Client: My target is a Crp/Fnr family transcriptional regulator from Sediminispirochaeta: MNELDRLKQIALFSEFADKPERIQKILAVAERVQVRAGEVIIKEGDVGDTLFIILEGSVRIIKKTLQNEPYTVVILKENENVYFGELALVDSDRRSATVIAESDCSLISLARNSFLTLCREDYELGFRVVLQIAKKLSSSLRKMNQDVITLFEALVSEVDGEDLS

The starting nanobody, numbered sequentially along its chain, is: QVQLQESGGGLVQPGGSLRLSCSASGSISSYGYVGWYRQALGKQRELVANILDDGLKIYIDSVKGRFTISRDNAKNMVYLQMNSLKPEDTAVYFCNAAPAYDSSRPRPDSYWGQGTQVTVSS

Predicted starting complex, target first:
């Protein structure tokens, strides 16, 4: 149950599940990272450059509220074949959330410049990975639009409820 | 290089209070977060609280509502106010200044103090 087998199961690399040589190229430029529980992996507002894949452990994704309080968005665990920070592979914008190690973690990290160099050497690999990121972004946008409508309807219901009291 | 030194530990009865201080010899404002960890005898070091450079404070559940972390960047000080202390809070408390892993480069080193003993006994 090695890193190669783990990467085959991740949607980001799903088009290479039967093409281990391309997954090996990704592993060759990636770094292995150990973090302890409580360490901050990504800080909201920083300019980050790295995608992370969870091999062992779990991470907590936190947003800062307007009251400067932490709000936990989600906890990501290794058995969910998940990754985070992938937008850094395609842009250089600031991180949108803070990610903290919930437990001791083993991670694989892939820096933007290493990924871009690999893409120049193998355009098909680069195209397919970027396409998967685009598909995830499209799905997230549709869900976000649905969530906005749901919140709007809940807000209208709260206002109507208060008026009837 | 940043050197960290803790003070304020000691022996206290259950329900009592202590305030831990951590003085830094250099600027701690350049790190992604500063915090307190503790290690009880025979156990692994665990997080108690972090404060990020934007002021966000994060606590483990067992100390939430009883402990308050704060910092003074101008004085290069980090504080941990510990109220309603319990025997299970007995540990060596370490101050820590560290980068977020994804910080820009070169990455600053992570720094630890030598620790201060807190003993809560009846």
């Amino acid at each position: 149950m090695n890193e190669l087998d783990r990467l085959k199961q991740i949607a980001l690399f799903s088009e290479f599940a039967d093409k281990p040589e391309r997954i090996q190229k990704i592993l060759a430029v990636a770094e292995r990272v150990q973090v302890r529980a409580g360490e901050v992996i990504i800080k909201e507002g920083d300019v980050g450059d790295t995608l992370f894949i969870i091999l062992e452990g779990s991470v907590r994704i936190i947003k800062k509220t307007l009251q400067n309080e932490p709000y936990t968005v989600v906890i990501l665990k290794e058995n969910e074949n998940v990754y985070f920070g992938e937008l850094a592979l395609v842009d250089s914008d600031r991180r949108s959330a803070t990610v903290i190690a919930e437990s001791d973690c083993s991670l694989i990290s892939l820096a933007r410049n290493s990924f871009l160099t690999l893409c120049r050497e193998d355009y098909e690999l680069g195209f397919r990975v970027v396409l998967q990121i685009a598909k995830k972004l499209s799905s997230s946008l549709r869900k976000m639009n649905q969530d906005v409508i749901t919140l709007f309807e809940a807000l209208v219901s709260e206002v109507d409820g208060e008026d009837l009291s | 290089q940043v050197q960290l030194q803790e003070s304020g530990g000691g022996l206290v009865q259950p329900g009592g209070s202590l305030r831990l201080s951590c003085s830094a010899s250099g600027s701690i404002s350049s790190y992604g977060y500063v915090g307190w960890y503790r290690q009880a005898l025979g156990k692994q070091r665990e997080l108690v609280a972090n404060i990020l450079d934007d002021g966000l404070k994060i606590y483990i559940d067992s100390v939430k509502g009883r402990f308050t972390i704060s910092r003074d960047n101008a004085k290069n000080m980090v504080y941990l106010q510990m109220n309603s202390l319990k025997p299970e809070d007995t540990a060596v408390y370490f101050c820590n200044a560290a980068p977020a892993y994804d910080s820009s480069r070169p990455r600053p080193d992570s720094y630890w103090g030598q620790g201060t003993q807190v003993t809560v006994s009846s």

Where does it sit?

Consultant: Along the target's loop from R36 to D49 and the neighboring strands. CDR2 reaches target K43 and K64, while CDR3 covers target I41 and F52. All structures and effects of replacements here come from a model's predictions, not from measurement.

Client: Take G55→Y in CDR2, where the glycine only grazes target N68.

Consultant: Binding is about as likely, by the model, so the start remains the working design. The tyrosine rests against target K64, N68 and P70, but binder D54 loses its salt bridge to that lysine, perhaps cancelling the gain.

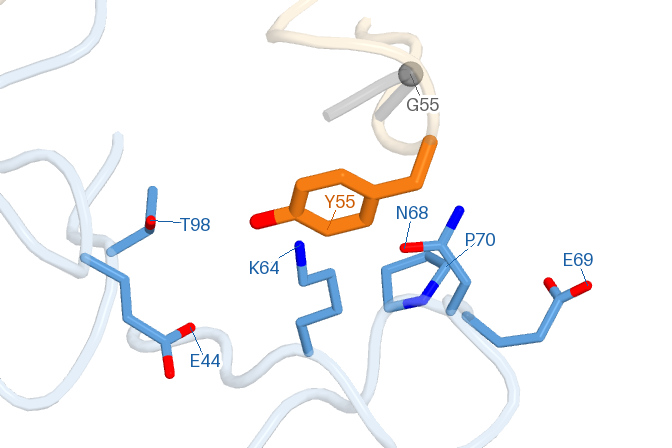
G55→Y near target K64, N68 and P70, with the old side chain gray, the new orange and the target blue. In every panel, a dashed line is a polar contact in that particular model; the description keeps to bonds found in a majority of the models.

Client: What about D54→L + G55→E + A100→S? D54 pairs with target K64, G55 grazes target N68, and A100 touches target V40.

Consultant: The model finds this far less likely to bind. It gives no reliable pose, so contacts cannot tell us which replacement is responsible.

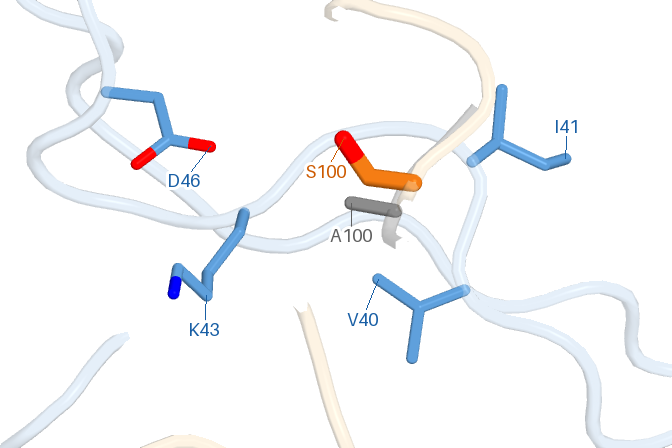
A100→S beside target V40, I41 and K43.

Client: And D53→N + G55→A + D102→N? Besides changing that glycine, this neutralizes aspartates paired with target K43 and R95.

Consultant: Predicted binding becomes far less likely. The placement is uncertain; lost charge pairing is plausible, but the step isolates no cause.

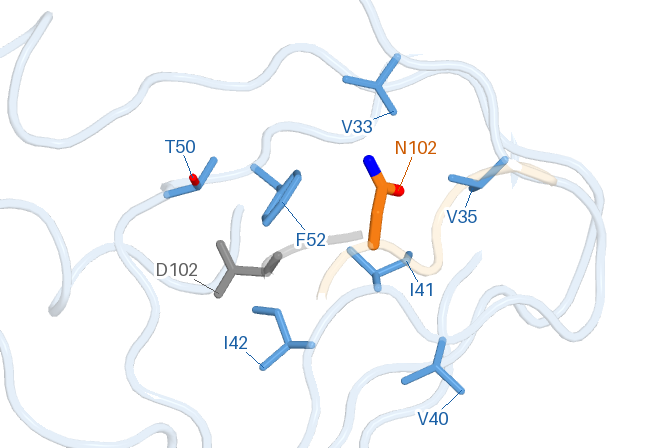
D102→N near target I41, I42, T50 and F52.

Client: G55→Q + K57→T changes residues that just brush target N68 and P70.

Consultant: That is less likely to bind, by the model. Neither new residue makes a firm contact, and CDR2 loses packing against target K43 and E69, suggesting a disturbed loop.

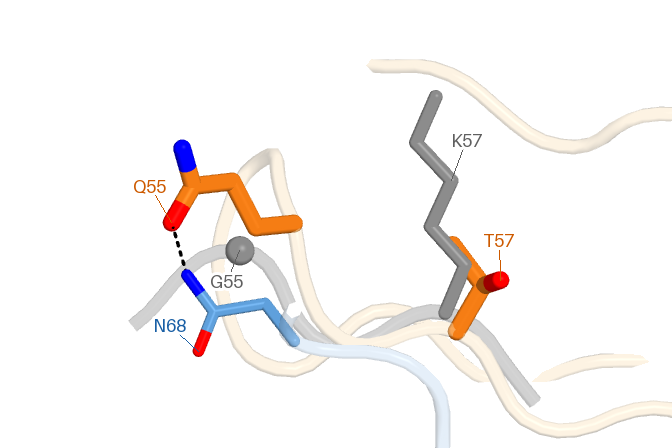
G55→Q + K57→T with target N68.

Client: What does A100→V do in CDR3, where the alanine lies against target V40?

Consultant: It makes binding more likely in the model and enters the working design. Valine keeps that contact and reaches target I42 and K43, so its branched side chain probably fills spare room.

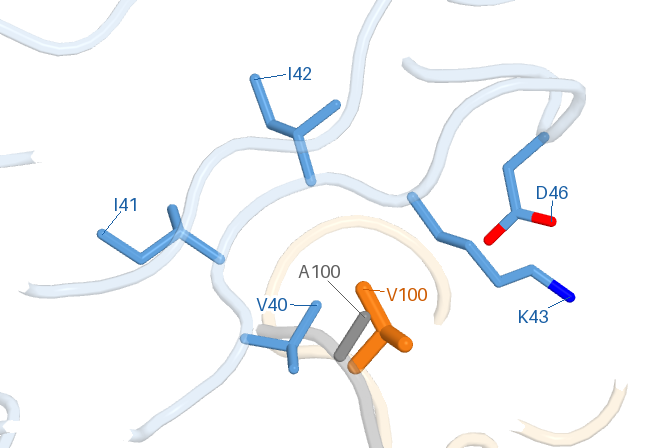
A100→V beside target V40, I42 and K43.

Client: D53→K reverses a charge paired with target K43.

Consultant: The predicted chance of binding is essentially unchanged, so D53 stays. The lysine has no lasting contact, but binder D54 takes over the salt bridge, which may compensate.

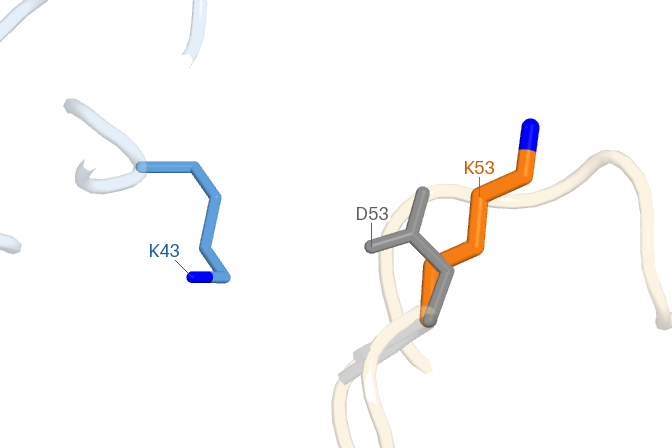
D53→K with target K43.

Client: How about I58→Y + R105→K? I58 touches target I100, and R105 bonds with target D49 and T50.

Consultant: By the model, it is about as likely to bind, and is not kept. Tyrosine adds target R60 and I62 while lysine loses the arginine's bonds, possibly an even trade.

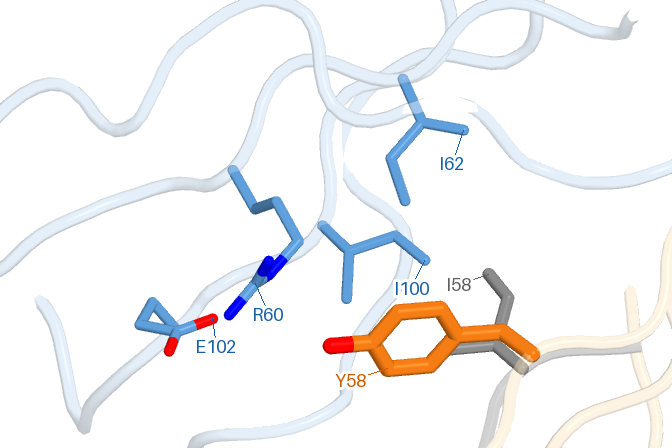
I58→Y among target R60, I62 and I100.

Client: P99→N + S103→G alters CDR3 residues that skim target V40 and D46.

Consultant: This pair is more likely to bind, by the model, and joins the working design. N99 has no stable contact, G103 brushes target T50 and F52, and binder R105 gains a salt bridge to target E31. The loop may settle differently, though neither replacement can be credited alone.

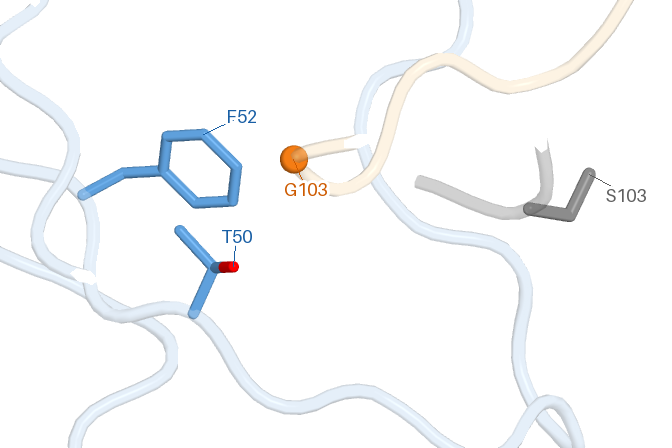
S103→G near target T50 and F52.

Client: And Y31→F + G32→S + P108→G? None of these consistently touches the target.

Consultant: Modelled binding becomes more likely, and all three are carried forward. Only S32 even grazes the target, at K43. Binder V100 gains target I41 and binder Y101 gains target V35, so the benefit may be indirect.

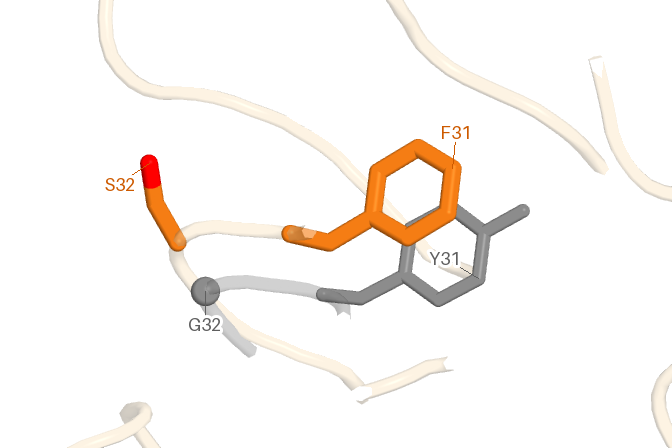
Y31→F + G32→S, with no target residue close enough to draw.

Client: Consider L52→F + G103→S. L52 leans on target K43, and G103 now makes a backbone hydrogen bond to target D49.

Consultant: The variant is far less likely to bind, by the model. Phenylalanine adds target V40, but the bond at 103 disappears, as does binder D53's salt bridge. Either replacement could be responsible.

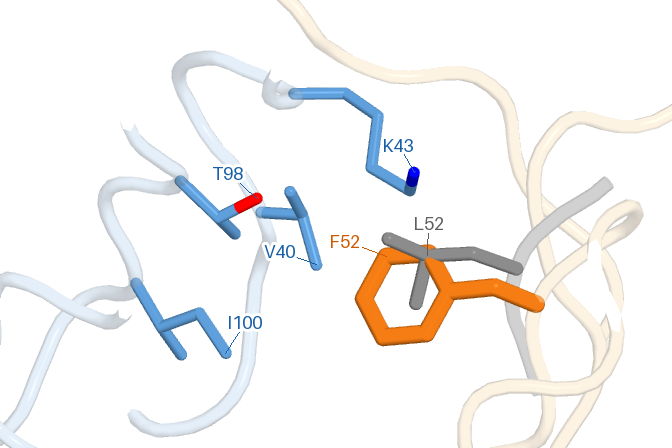
L52→F beside target V40 and K43.

Client: What of Y101→G + G103→K? Y101 covers target V33, V35, E39, I41 and F52, while G103 bonds to target D49.

Consultant: The predicted likelihood of binding falls. G101 holds no steady contact and K103 merely brushes target D49. Uncovering that largely hydrophobic patch probably contributes.

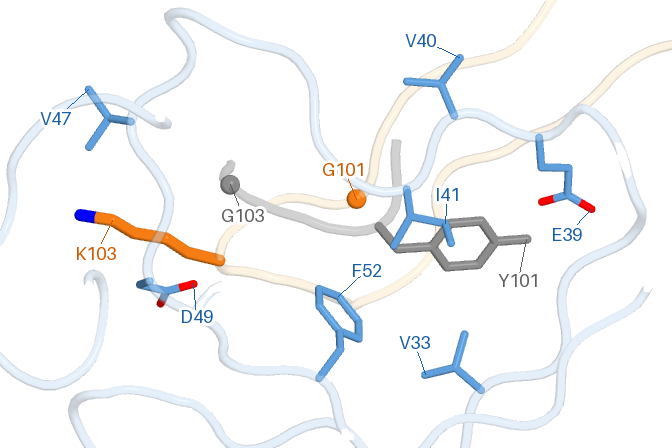
Y101→G + G103→K near target V33, I41, D49 and F52.

Client: D102→Q replaces an aspartate that pairs with target R95 and hydrogen-bonds to target T50 and the D49 backbone, though it sits near D49's like charge.

Consultant: By the model, binding is less likely. Glutamine only skims target D46, suggesting that the short, charged side chain's network outweighs any repulsion.

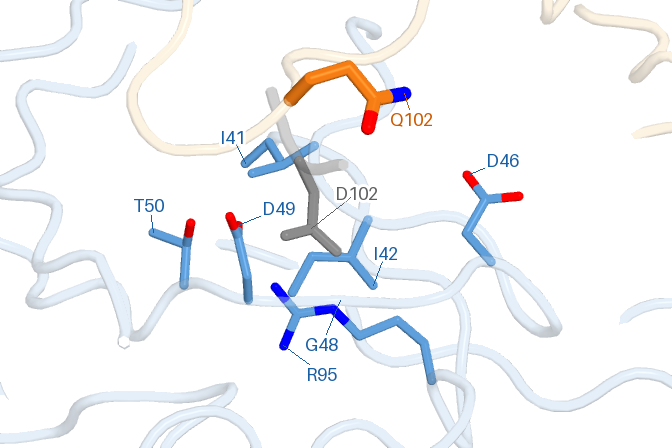
D102→Q among target D46, D49, T50 and R95.

Client: And Y33→R + G103→A? Binder Y33 lies against target V40 and bonds to its backbone; G103 bonds to target D49.

Consultant: Far less likely to bind, the model says. Arginine still touches target V40, but both hydrogen bonds vanish, and either loss may matter.

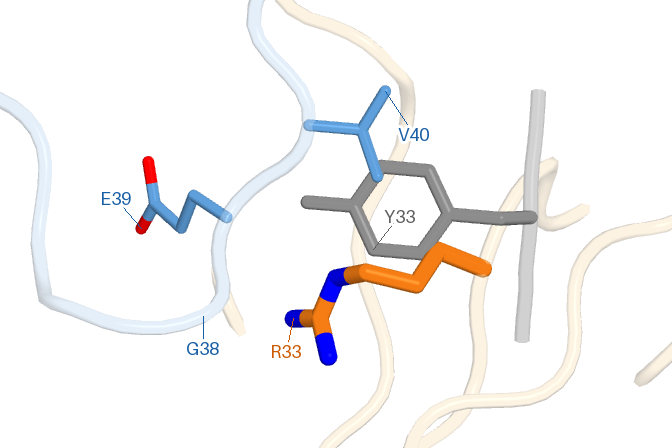
Y33→R beside target G38, E39 and V40.

Client: What does G103→L do alone, at that contact with target D49?

Consultant: It lowers the predicted chance of binding. Leucine loses the bond and hardly reaches target V47. Glycine probably permits a backbone shape or close approach that side chains hinder.

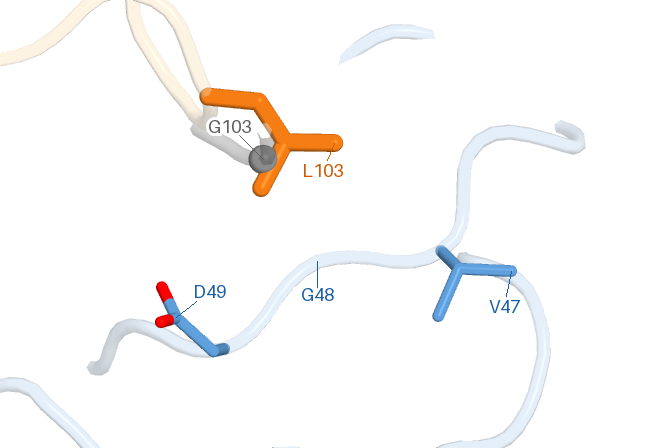
G103→L near target V47, G48 and D49.

Client: Take Y33→V + L56→Y + R107→S. Y33 bonds to target V40, L56 touches target K64, E69 and P70, and R107 bonds to target D49 and T50.

Consultant: In the model, binding is far less likely. Y56 gains a bond to target K63's backbone, but the bonds from binder positions 33 and 107 are gone, which may outweigh it.

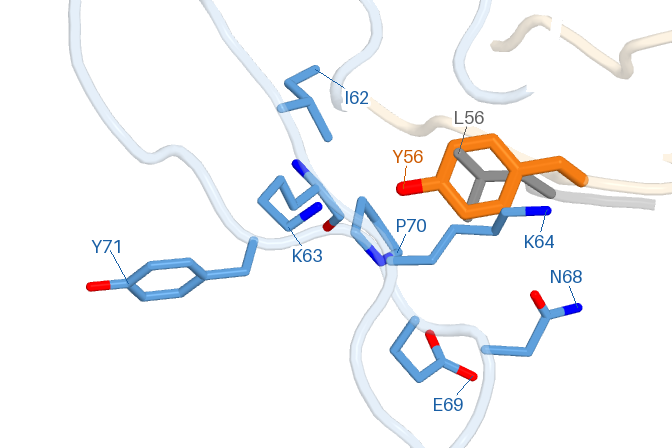
L56→Y among target I62, K63, K64 and P70.

Client: How about D54→K + G55→S + Y101→V? The old residues meet target K64, N68 and the hydrophobic patch, respectively.

Consultant: This comes out less likely to bind in the prediction. S55 rests on target N68, but K54 loses the salt bridge, and V101 no longer reaches target V35 or E39. Both charge reversal and reduced coverage could contribute.

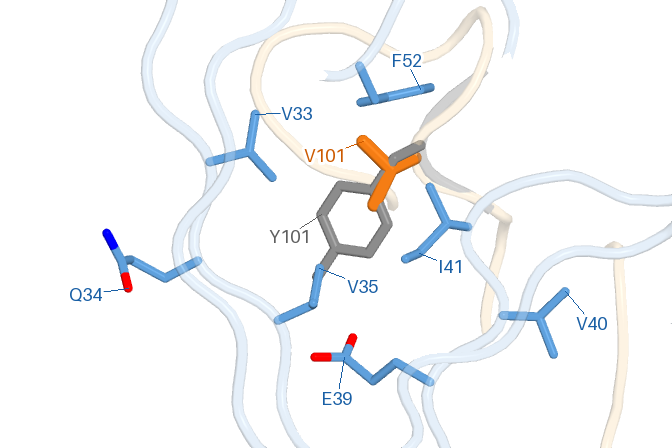
Y101→V near target V33, V35, I41 and F52.

Client: And Y101→S + G103→Y, at that patch and the bond to target D49?

Consultant: The model again makes binding less likely. S101 scarcely touches target I41, Y103 lies against target G48, and binder D102 loses its bonds to the target backbone, suggesting that its hold depends on its neighbors.

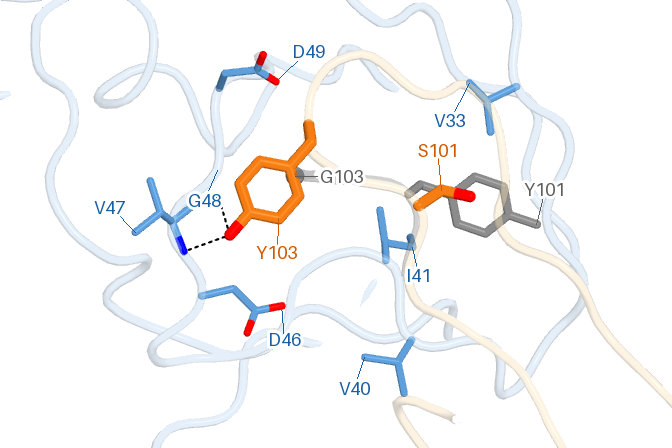
Y101→S + G103→Y near target I41, G48 and D49.

Client: Which design comes out best overall?

Consultant: The working design carrying Y31→F + G32→S + P99→N + A100→V + S103→G + P108→G, which by the model is far more likely to bind than the start: QVQLQESGGGLVQPGGSLRLSCSASGSISSFSYVGWYRQALGKQRELVANILDDGLKIYIDSVKGRFTISRDNAKNMVYLQMNSLKPEDTAVYFCNAANVYDGSRPRGDSYWGQGTQVTVSS

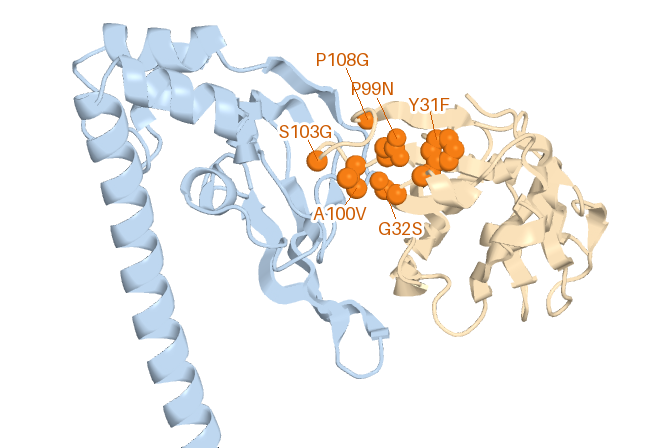
The final complex, with the target pale blue, the binder pale orange and the changed side chains as orange spheres.

Client: So what does this target want from a binder?

Consultant: The predictions favor a closely fitted CDR3: valine at 100 against target V40 and I41, a large aromatic at 101 over the hydrophobic patch, aspartate at 102 for target T50 and R95, and glycine at 103 beside target D49. Single replacements support the choices at 100, 102 and 103. The case for binder Y101, and for the hydrogen bonds from Y33 and R107, rests on combined steps.

In CDR2, acidic residues face target K43 and K64, although D53 seems dispensable with D54 present, and L52, L56 and I58 supply packing. Larger aromatics in that loop bring no predicted gain in the combinations tried. The predictions argue against shrinking 101, neutralizing 102, adding a side chain at 103, or trading established polar bonds for extra bulk.